How a designed minibinder meets the C-terminal strand of TonB

The surface covered here belongs to the energy transducer TonB from Erythrobacteraceae, possibly just one domain of it. At its center is a β-strand near the end of the target chain, whose backbone can pair with a strand from a partner. Beside it lie a mostly nonpolar helix face and an arginine on a neighboring strand. All structures and binding outcomes below are computed predictions, not laboratory measurements, so whether any of these designs binds is unknown.

Target sequence (TonB): MPLEQAQWARRIIENYPSRALRQEQEGRVQFTVTVGTNGRVNACRITKSSGFPILDDAACRGMERYARFEPALDRSGNPVEGSWSTAVVYAIN
Starting binder, 94 residues: MKALILLFSKGEDGKMRIMLVIPVEVEYNDREIEILLETIRDLLKGKVSEELIEELVSAFRKFLKKSSQEEIQKFLEKTNGKTVEEFIEALKKQ

Backbone model:
């Protein structure tokens, strides 16, 4: 049984920008996301560009649109804002 | 086409934690495995010791090369949110 995260990750992959695909642009986007108390991404900051703005934007927009997280919890169990350092790798074989 | 999503977080205890999200039905060849491992190095560089990074990369490479896609997915589900050290120890038991 796939994880819920695997399901939303598939949506990000399927939303590979068509212009980048036609131009055979590949790369790794490194970024930090802020996850709000509702489990959604509410901020995304590129920390290392892929070299292609189309891929950089696709990674951040994909996380904002599709990613769903369990929110971070404080020591009392209350939801709090949290952050993740992350990467998306776009590869064409 | 393929994409891999890697998530690392620093918790209140100051320890790096791992959540790796990959498509369930994607099979990875040697090139893709090395891309994943290099991405892990880059994300952890400066955040944990180089020794710990190489230990993780070595153990994970071995696991990825010997394991089926189902075994990999089940392992990642079980290790979701563990510290880097805990993730390494879990890999060594495979």

In the starting model, the binder's first strand ran along the target's strand, with backbone hydrogen bonds from L4 to V89, L6 to A87 and F8 to S85. Binder I5 sat against A9, I12 and V88 of the target, and L7 against W84 and T86. From the second strand, V21 reached Q5 and A9. On the first helix, D42 formed a salt bridge with target R28, and L43 covered Q30, T86 and A87. Each step below made two substitutions at once in the running best, so neither can be given sole credit or blame.

Step 1 tried I5P/Q73I, and the pair was predicted to bind worse than the starting design, which remained the running best. I5 had filled a nonpolar patch formed by the target's A9, I12 and V88, while Q73, on the third helix, had no steady contact with the target. The new interface was not modelled confidently, so its contacts cannot be read. Proline fits poorly within a β-strand, which probably contributed.

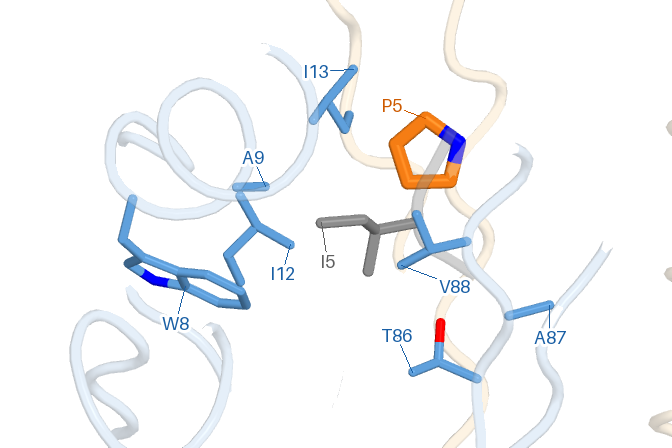
Binder I5P, with the old side chain in gray, the new one in orange and target residues including A9, I12 and V88 in blue. These views use one predicted model apiece and draw its polar contacts as dashes; a bond that most other predictions lack is treated as absent in the text.

Step 2 paired A3S with L6V. By the score it was level with the running best, and it was not carried forward. S3 stayed against target I13 and its side chain gained a hydrogen bond to the backbone of A91. V6 kept the backbone pairing with A87 but lost a backbone bond to T86. Binder M19, V21 and I35 also gave up contacts, so gains and losses may have offset each other.

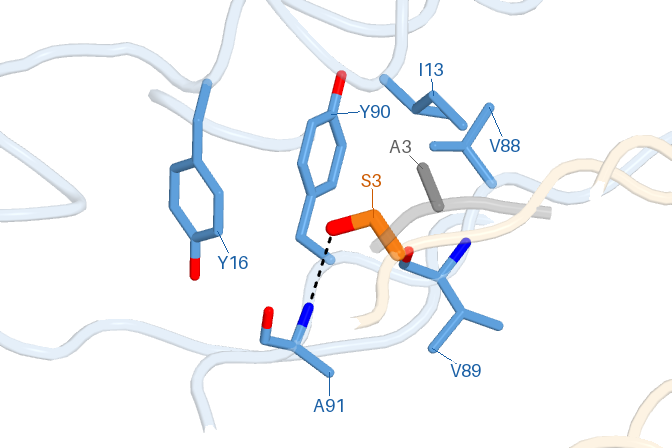
Binder A3S, shown with target residues I13, Y90 and A91 among others.

Step 3 combined L6V with V21F, and the predicted effect was positive: the double substitution became the running best. V6 again kept its pairing with A87 and lost the bond to T86. On the second strand, F21 held V21's contacts with the target's Q5 and A9 and added W8. The larger aromatic side chain plausibly covers more of this helix face.

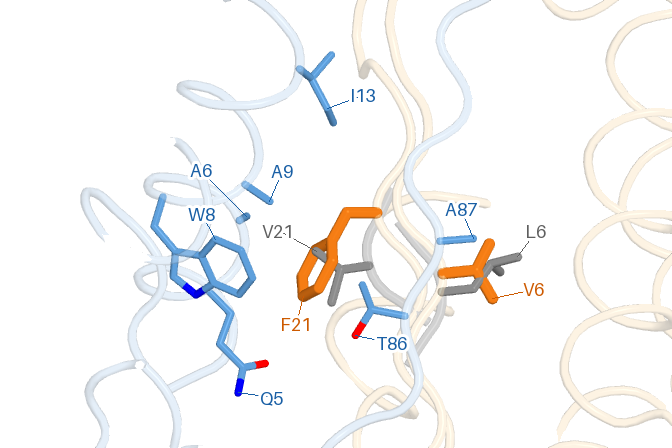
Binder V21F and L6V, shown with target residues Q5, W8, A9 and A87 among others.

Step 4 made V6A/E12P, with essentially no predicted change, and the running best stood. A6 preserved the backbone bond to target A87, which does not depend on the side chain. In the loop, E12 had made only marginal contact with the target's L73, D74 and V80; P12 kept just a trace of it, at L73.

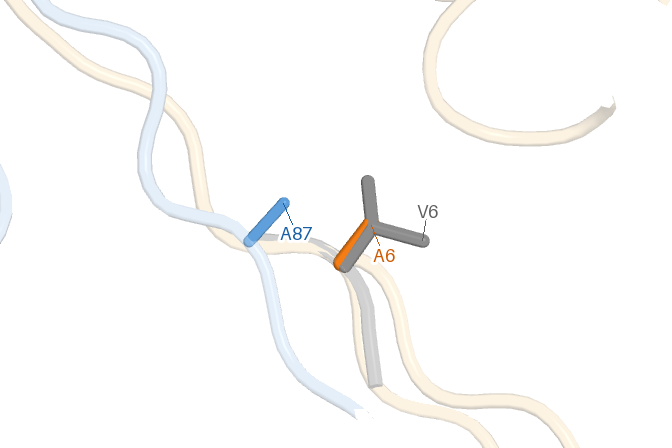
Binder V6A, shown with target residue A87.

Step 5 introduced L7R/R31D and was far inferior by the score, so neither substitution was kept. L7 had been nestled among F69, W84 and T86 of the target, whereas R31, on the first helix, only grazed E26 and N93. The model gave no reliable placement for the new side chains. A likely factor is the charge that arginine brings to a largely nonpolar pocket.

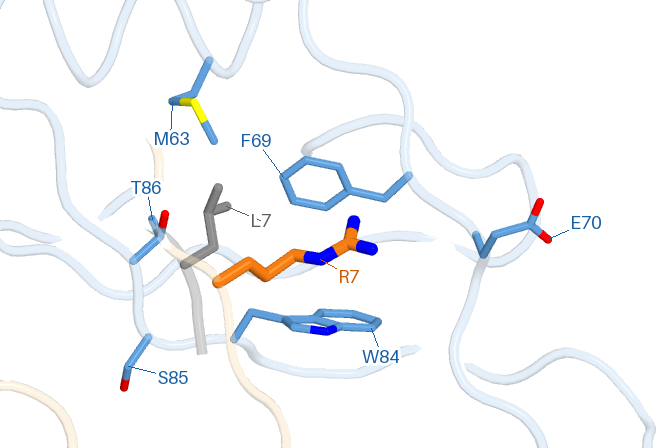
Binder L7R, shown with target residues M63, F69, W84 and T86 among others.

Step 6 joined L4R to L7M and was predicted to bind far better; both substitutions entered the running best. R4 kept its pairing with target V89 and its side-chain contact there, and added a side-chain hydrogen bond to the backbone of N93. M7 kept L7's neighbors and also reached M63. Elsewhere, binder K2 formed a salt bridge with target E14, and I5 lost its contact with V88. Methionine's longer, flexible, nonpolar side chain may suit this pocket.

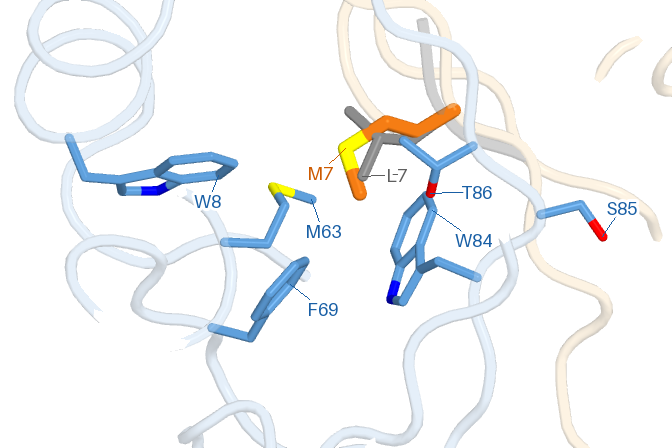
Binder L7M, shown with target residues M63, F69, W84 and T86 among others.

Step 7 tested F21V/D42E, and the predicted effect was negative, leaving the running best unchanged. V21 no longer touched the target's Q5 or W8, though it kept A9 and met I13. E42 lost the salt bridge with R28 and made one with K48 instead. Valine's smaller size probably explains the reduced cover on the helix.

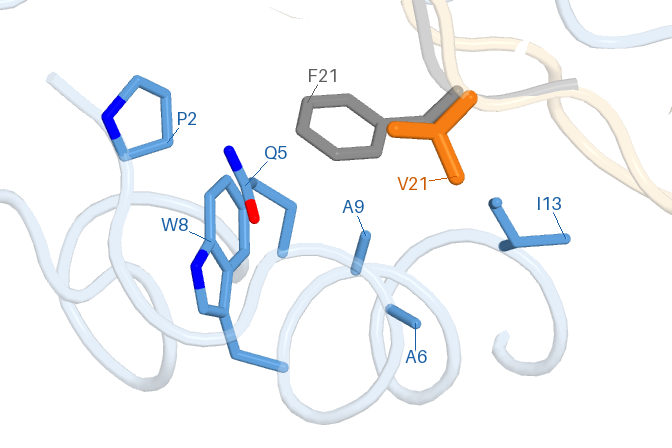
Binder F21V, shown with target residues Q5, W8, A9 and I13 among others.

Step 8 substituted F8H/E38A, which was predicted to bind far worse and was dropped. H8 kept the backbone pairing with target S85 and even gained side-chain contact with it, while A38 stayed as marginal beside R28 as E38 had been. K2's salt bridge with E14 and R4's side-chain contact with V89 disappeared, but these contacts do not clearly account for so large a drop.

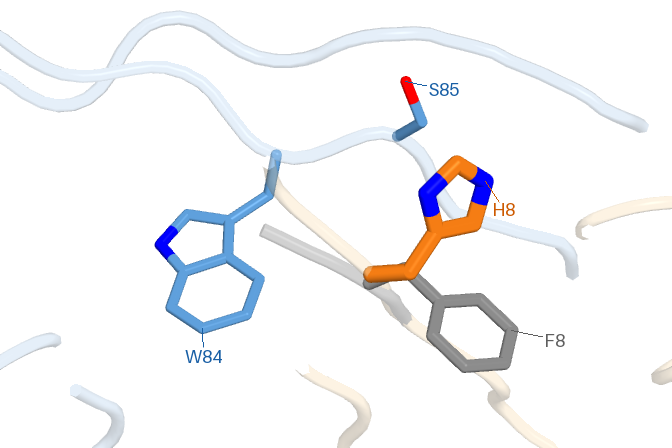
Binder F8H, shown with target residues W84 and S85.

Step 9 made R4V/V6F and came out inferior by the score, so the running best held. V4 still paired with target V89, but without R4's side-chain contact there or its hydrogen bond to N93. F6 kept its pairing with A87 and newly lay against A87 and V89. K2 also lost its salt bridge with E14. Valine cannot replace arginine's polar bond, which may be part of the cost.

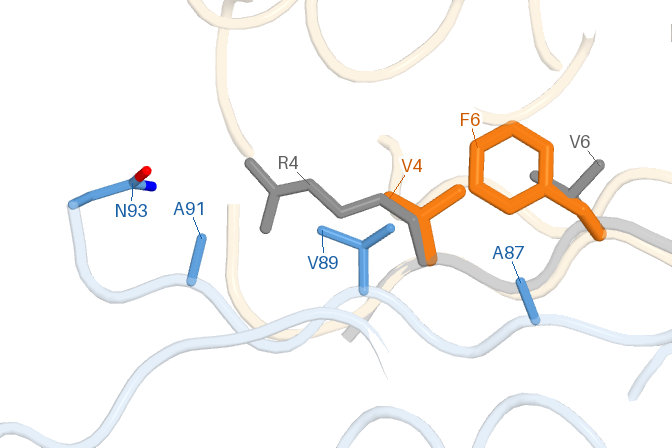
Binder R4V and V6F, shown with target residues A87, V89, A91 and N93.

Step 10 tried M1R/R31S, and the prediction hardly moved; the running best was retained. M1 had touched the target's Y16, L21 and I92. R1 kept only the side-chain contact with L21, but its backbone bonded to both A91 and I92. S31 gave up a marginal contact with E26.

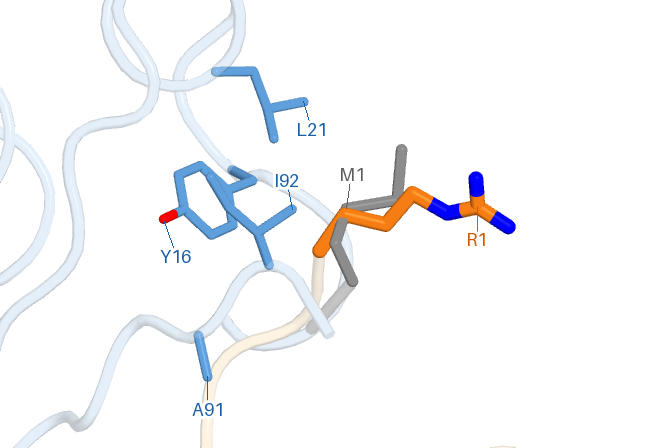
Binder M1R, shown with target residues Y16, L21, A91 and I92.

Step 11 brought A3S together with E38R and was superior by the score, so both were carried forward. S3 stayed against target I13 and made both backbone and side-chain hydrogen bonds to the backbone of A91, in place of A3's backbone bond to I13. R38 remained at the margin near R28, offering no visible reason for a gain. I5 regained V88, while K2 lost its salt bridge with E14 but met N93. Serine's ability to hydrogen bond, which alanine's side chain lacks, may have helped.

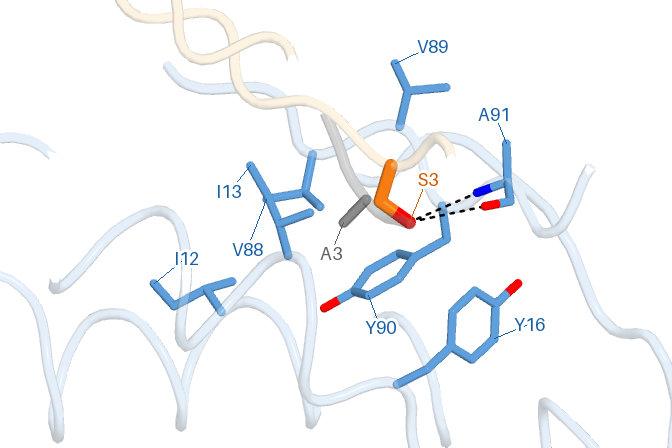
Binder A3S, shown with target residues I13, V89, Y90 and A91 among others.

Step 12 placed M1L alongside L43F, and the pair was predicted to bind far worse; the running best stayed put. L1 kept target Y16 but exchanged L21 for I92. F43 held Q30, T86 and A87 and lost S85, while neighboring T39 and D42 lost side-chain contact with R28. The bulkier phenylalanine may fit less well on this part of the helix.

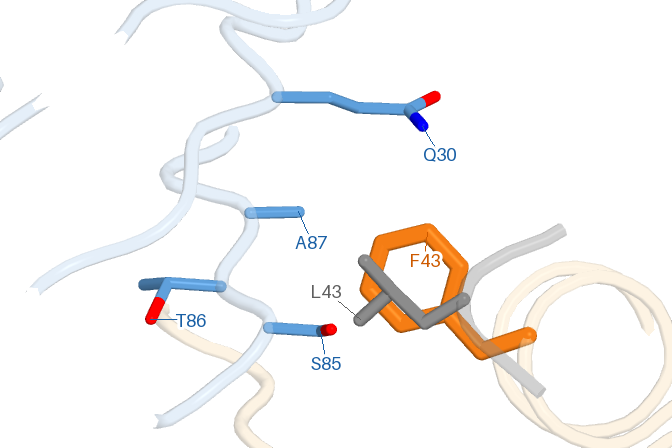
Binder L43F, shown with target residues Q30, S85, T86 and A87.

Step 13 combined K2E and S9D, with a strongly negative predicted effect, and was not adopted. E2 kept the backbone pairing with target A91 but lost the side-chain contacts with A91 and N93. D9 still touched W84 but lost S9's side-chain hydrogen bond to the backbone of S83. At position 2, a negative charge near the target's E14 may be unfavorable.

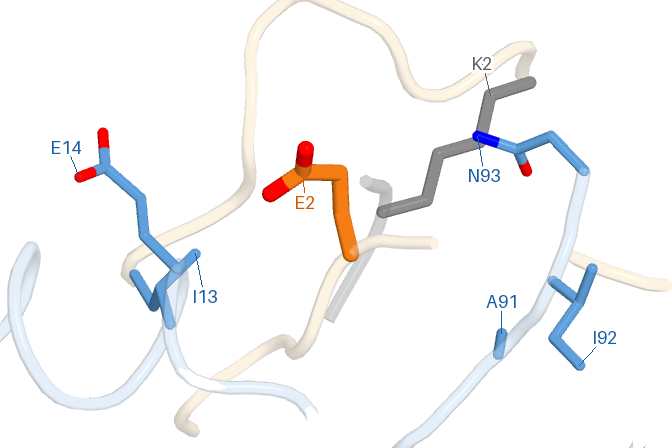
Binder K2E, shown with target residues I13, E14, A91 and N93 among others.

Step 14 made S3R/F21Y and was far inferior by the score, so the running best was unchanged. S3 had been bonded to target A91 and set against I13; F21 had covered A6, W8 and A9. No dependable interface was modelled afterward. Arginine is much larger than serine and may not fit in that space.

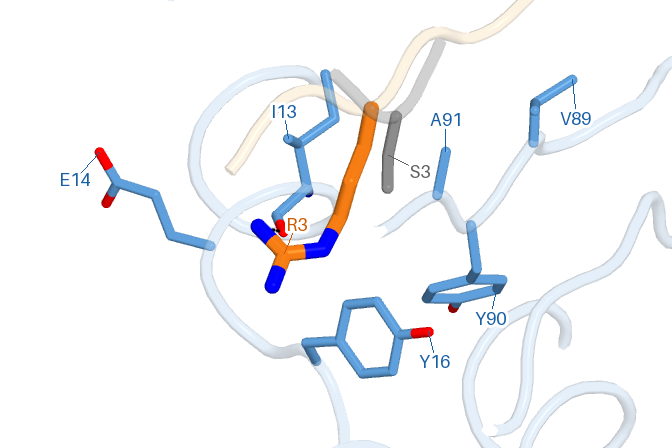
Binder S3R, shown with target residues I13, Y16, Y90 and A91 among others.

Step 15 tested V6F/P23E, which was predicted to bind far worse and was set aside. V6 had contributed its backbone bond to target A87, and P23 had rested against I13. The new contacts could not be read with confidence. Placing a charged glutamate beside nonpolar I13 is one plausible problem.

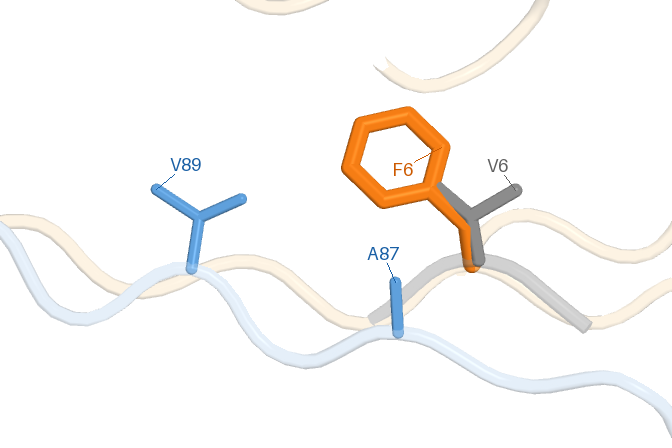
Binder V6F, shown with target residues A87 and V89.

Step 16 introduced D42Q/L43V, and its predicted binding was far poorer than that of the running best, which was kept. Q42 replaced the salt bridge to target R28 with a hydrogen bond. V43 retained only slight contact with A87, where L43 had also covered Q30, S85 and T86. Valine's shorter side chain probably leaves this patch less covered.

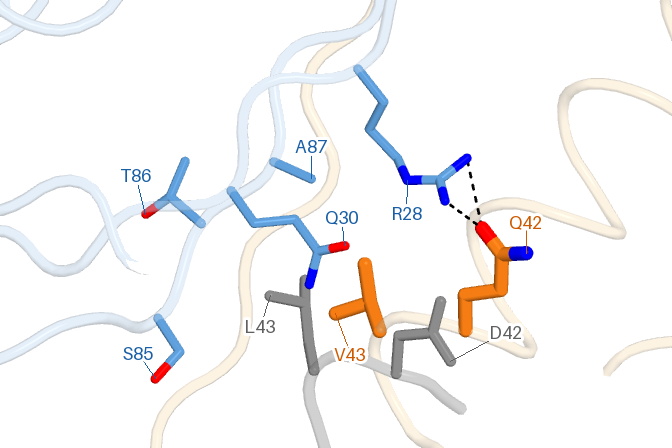
Binder L43V and D42Q, shown with target residues R28, Q30, S85, T86 and A87.

The overall best was therefore the design from step 11, which differs from the start by A3S, L4R, L6V, L7M, V21F and E38R. It was predicted to bind far better than the starting design, with a confidently modelled interface.

Final binder: MKSRIVMFSKGEDGKMRIMLFIPVEVEYNDREIEILLRTIRDLLKGKVSEELIEELVSAFRKFLKKSSQEEIQKFLEKTNGKTVEEFIEALKKQ

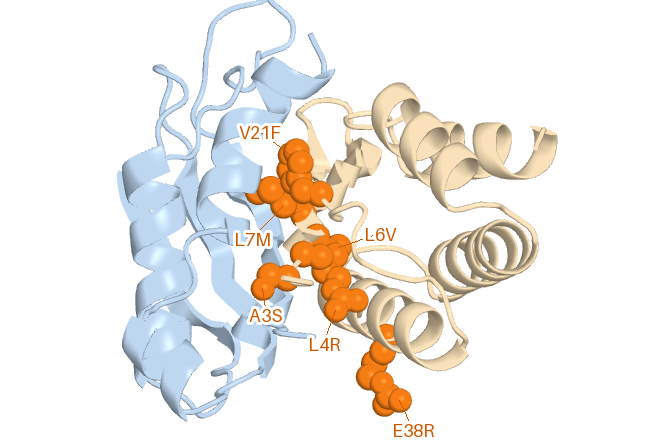
The whole final complex, with the target in pale blue, the binder in pale orange and the side chains that differ from the start as orange spheres.

For this target, the predictions favor a binder strand that pairs with the backbone from S85 to A91 and places suitable side chains on either side. Position 5 calls for a nonpolar residue such as isoleucine against A9, I12, I13 and V88, and proline is best avoided there. Position 7 suits a flexible nonpolar side chain among M63, F69, W84 and T86, not a charged one. Phenylalanine at 21 fits the helix face around W8 better than valine appears to, and the one trial of tyrosine did poorly. Proline at 23 gives I13 a nonpolar neighbor.

Polar groups seem useful at particular spots: serine at 3 and 9 bonds to the target's backbone, and aspartate at 42 pairs with R28. Arginine at 4 looks favorable, although its bond to N93 is absent from the final model. Lysine at 2 appears safer than glutamate. Leucine at 43 did better than designs carrying either phenylalanine or valine there. Position 6 accepted small nonpolar residues, while both designs with phenylalanine there scored lower. Positions 1 and 12 each tolerated a change in one pairing. Because substitutions always came in pairs, these are preferences to test one at a time, not settled rules.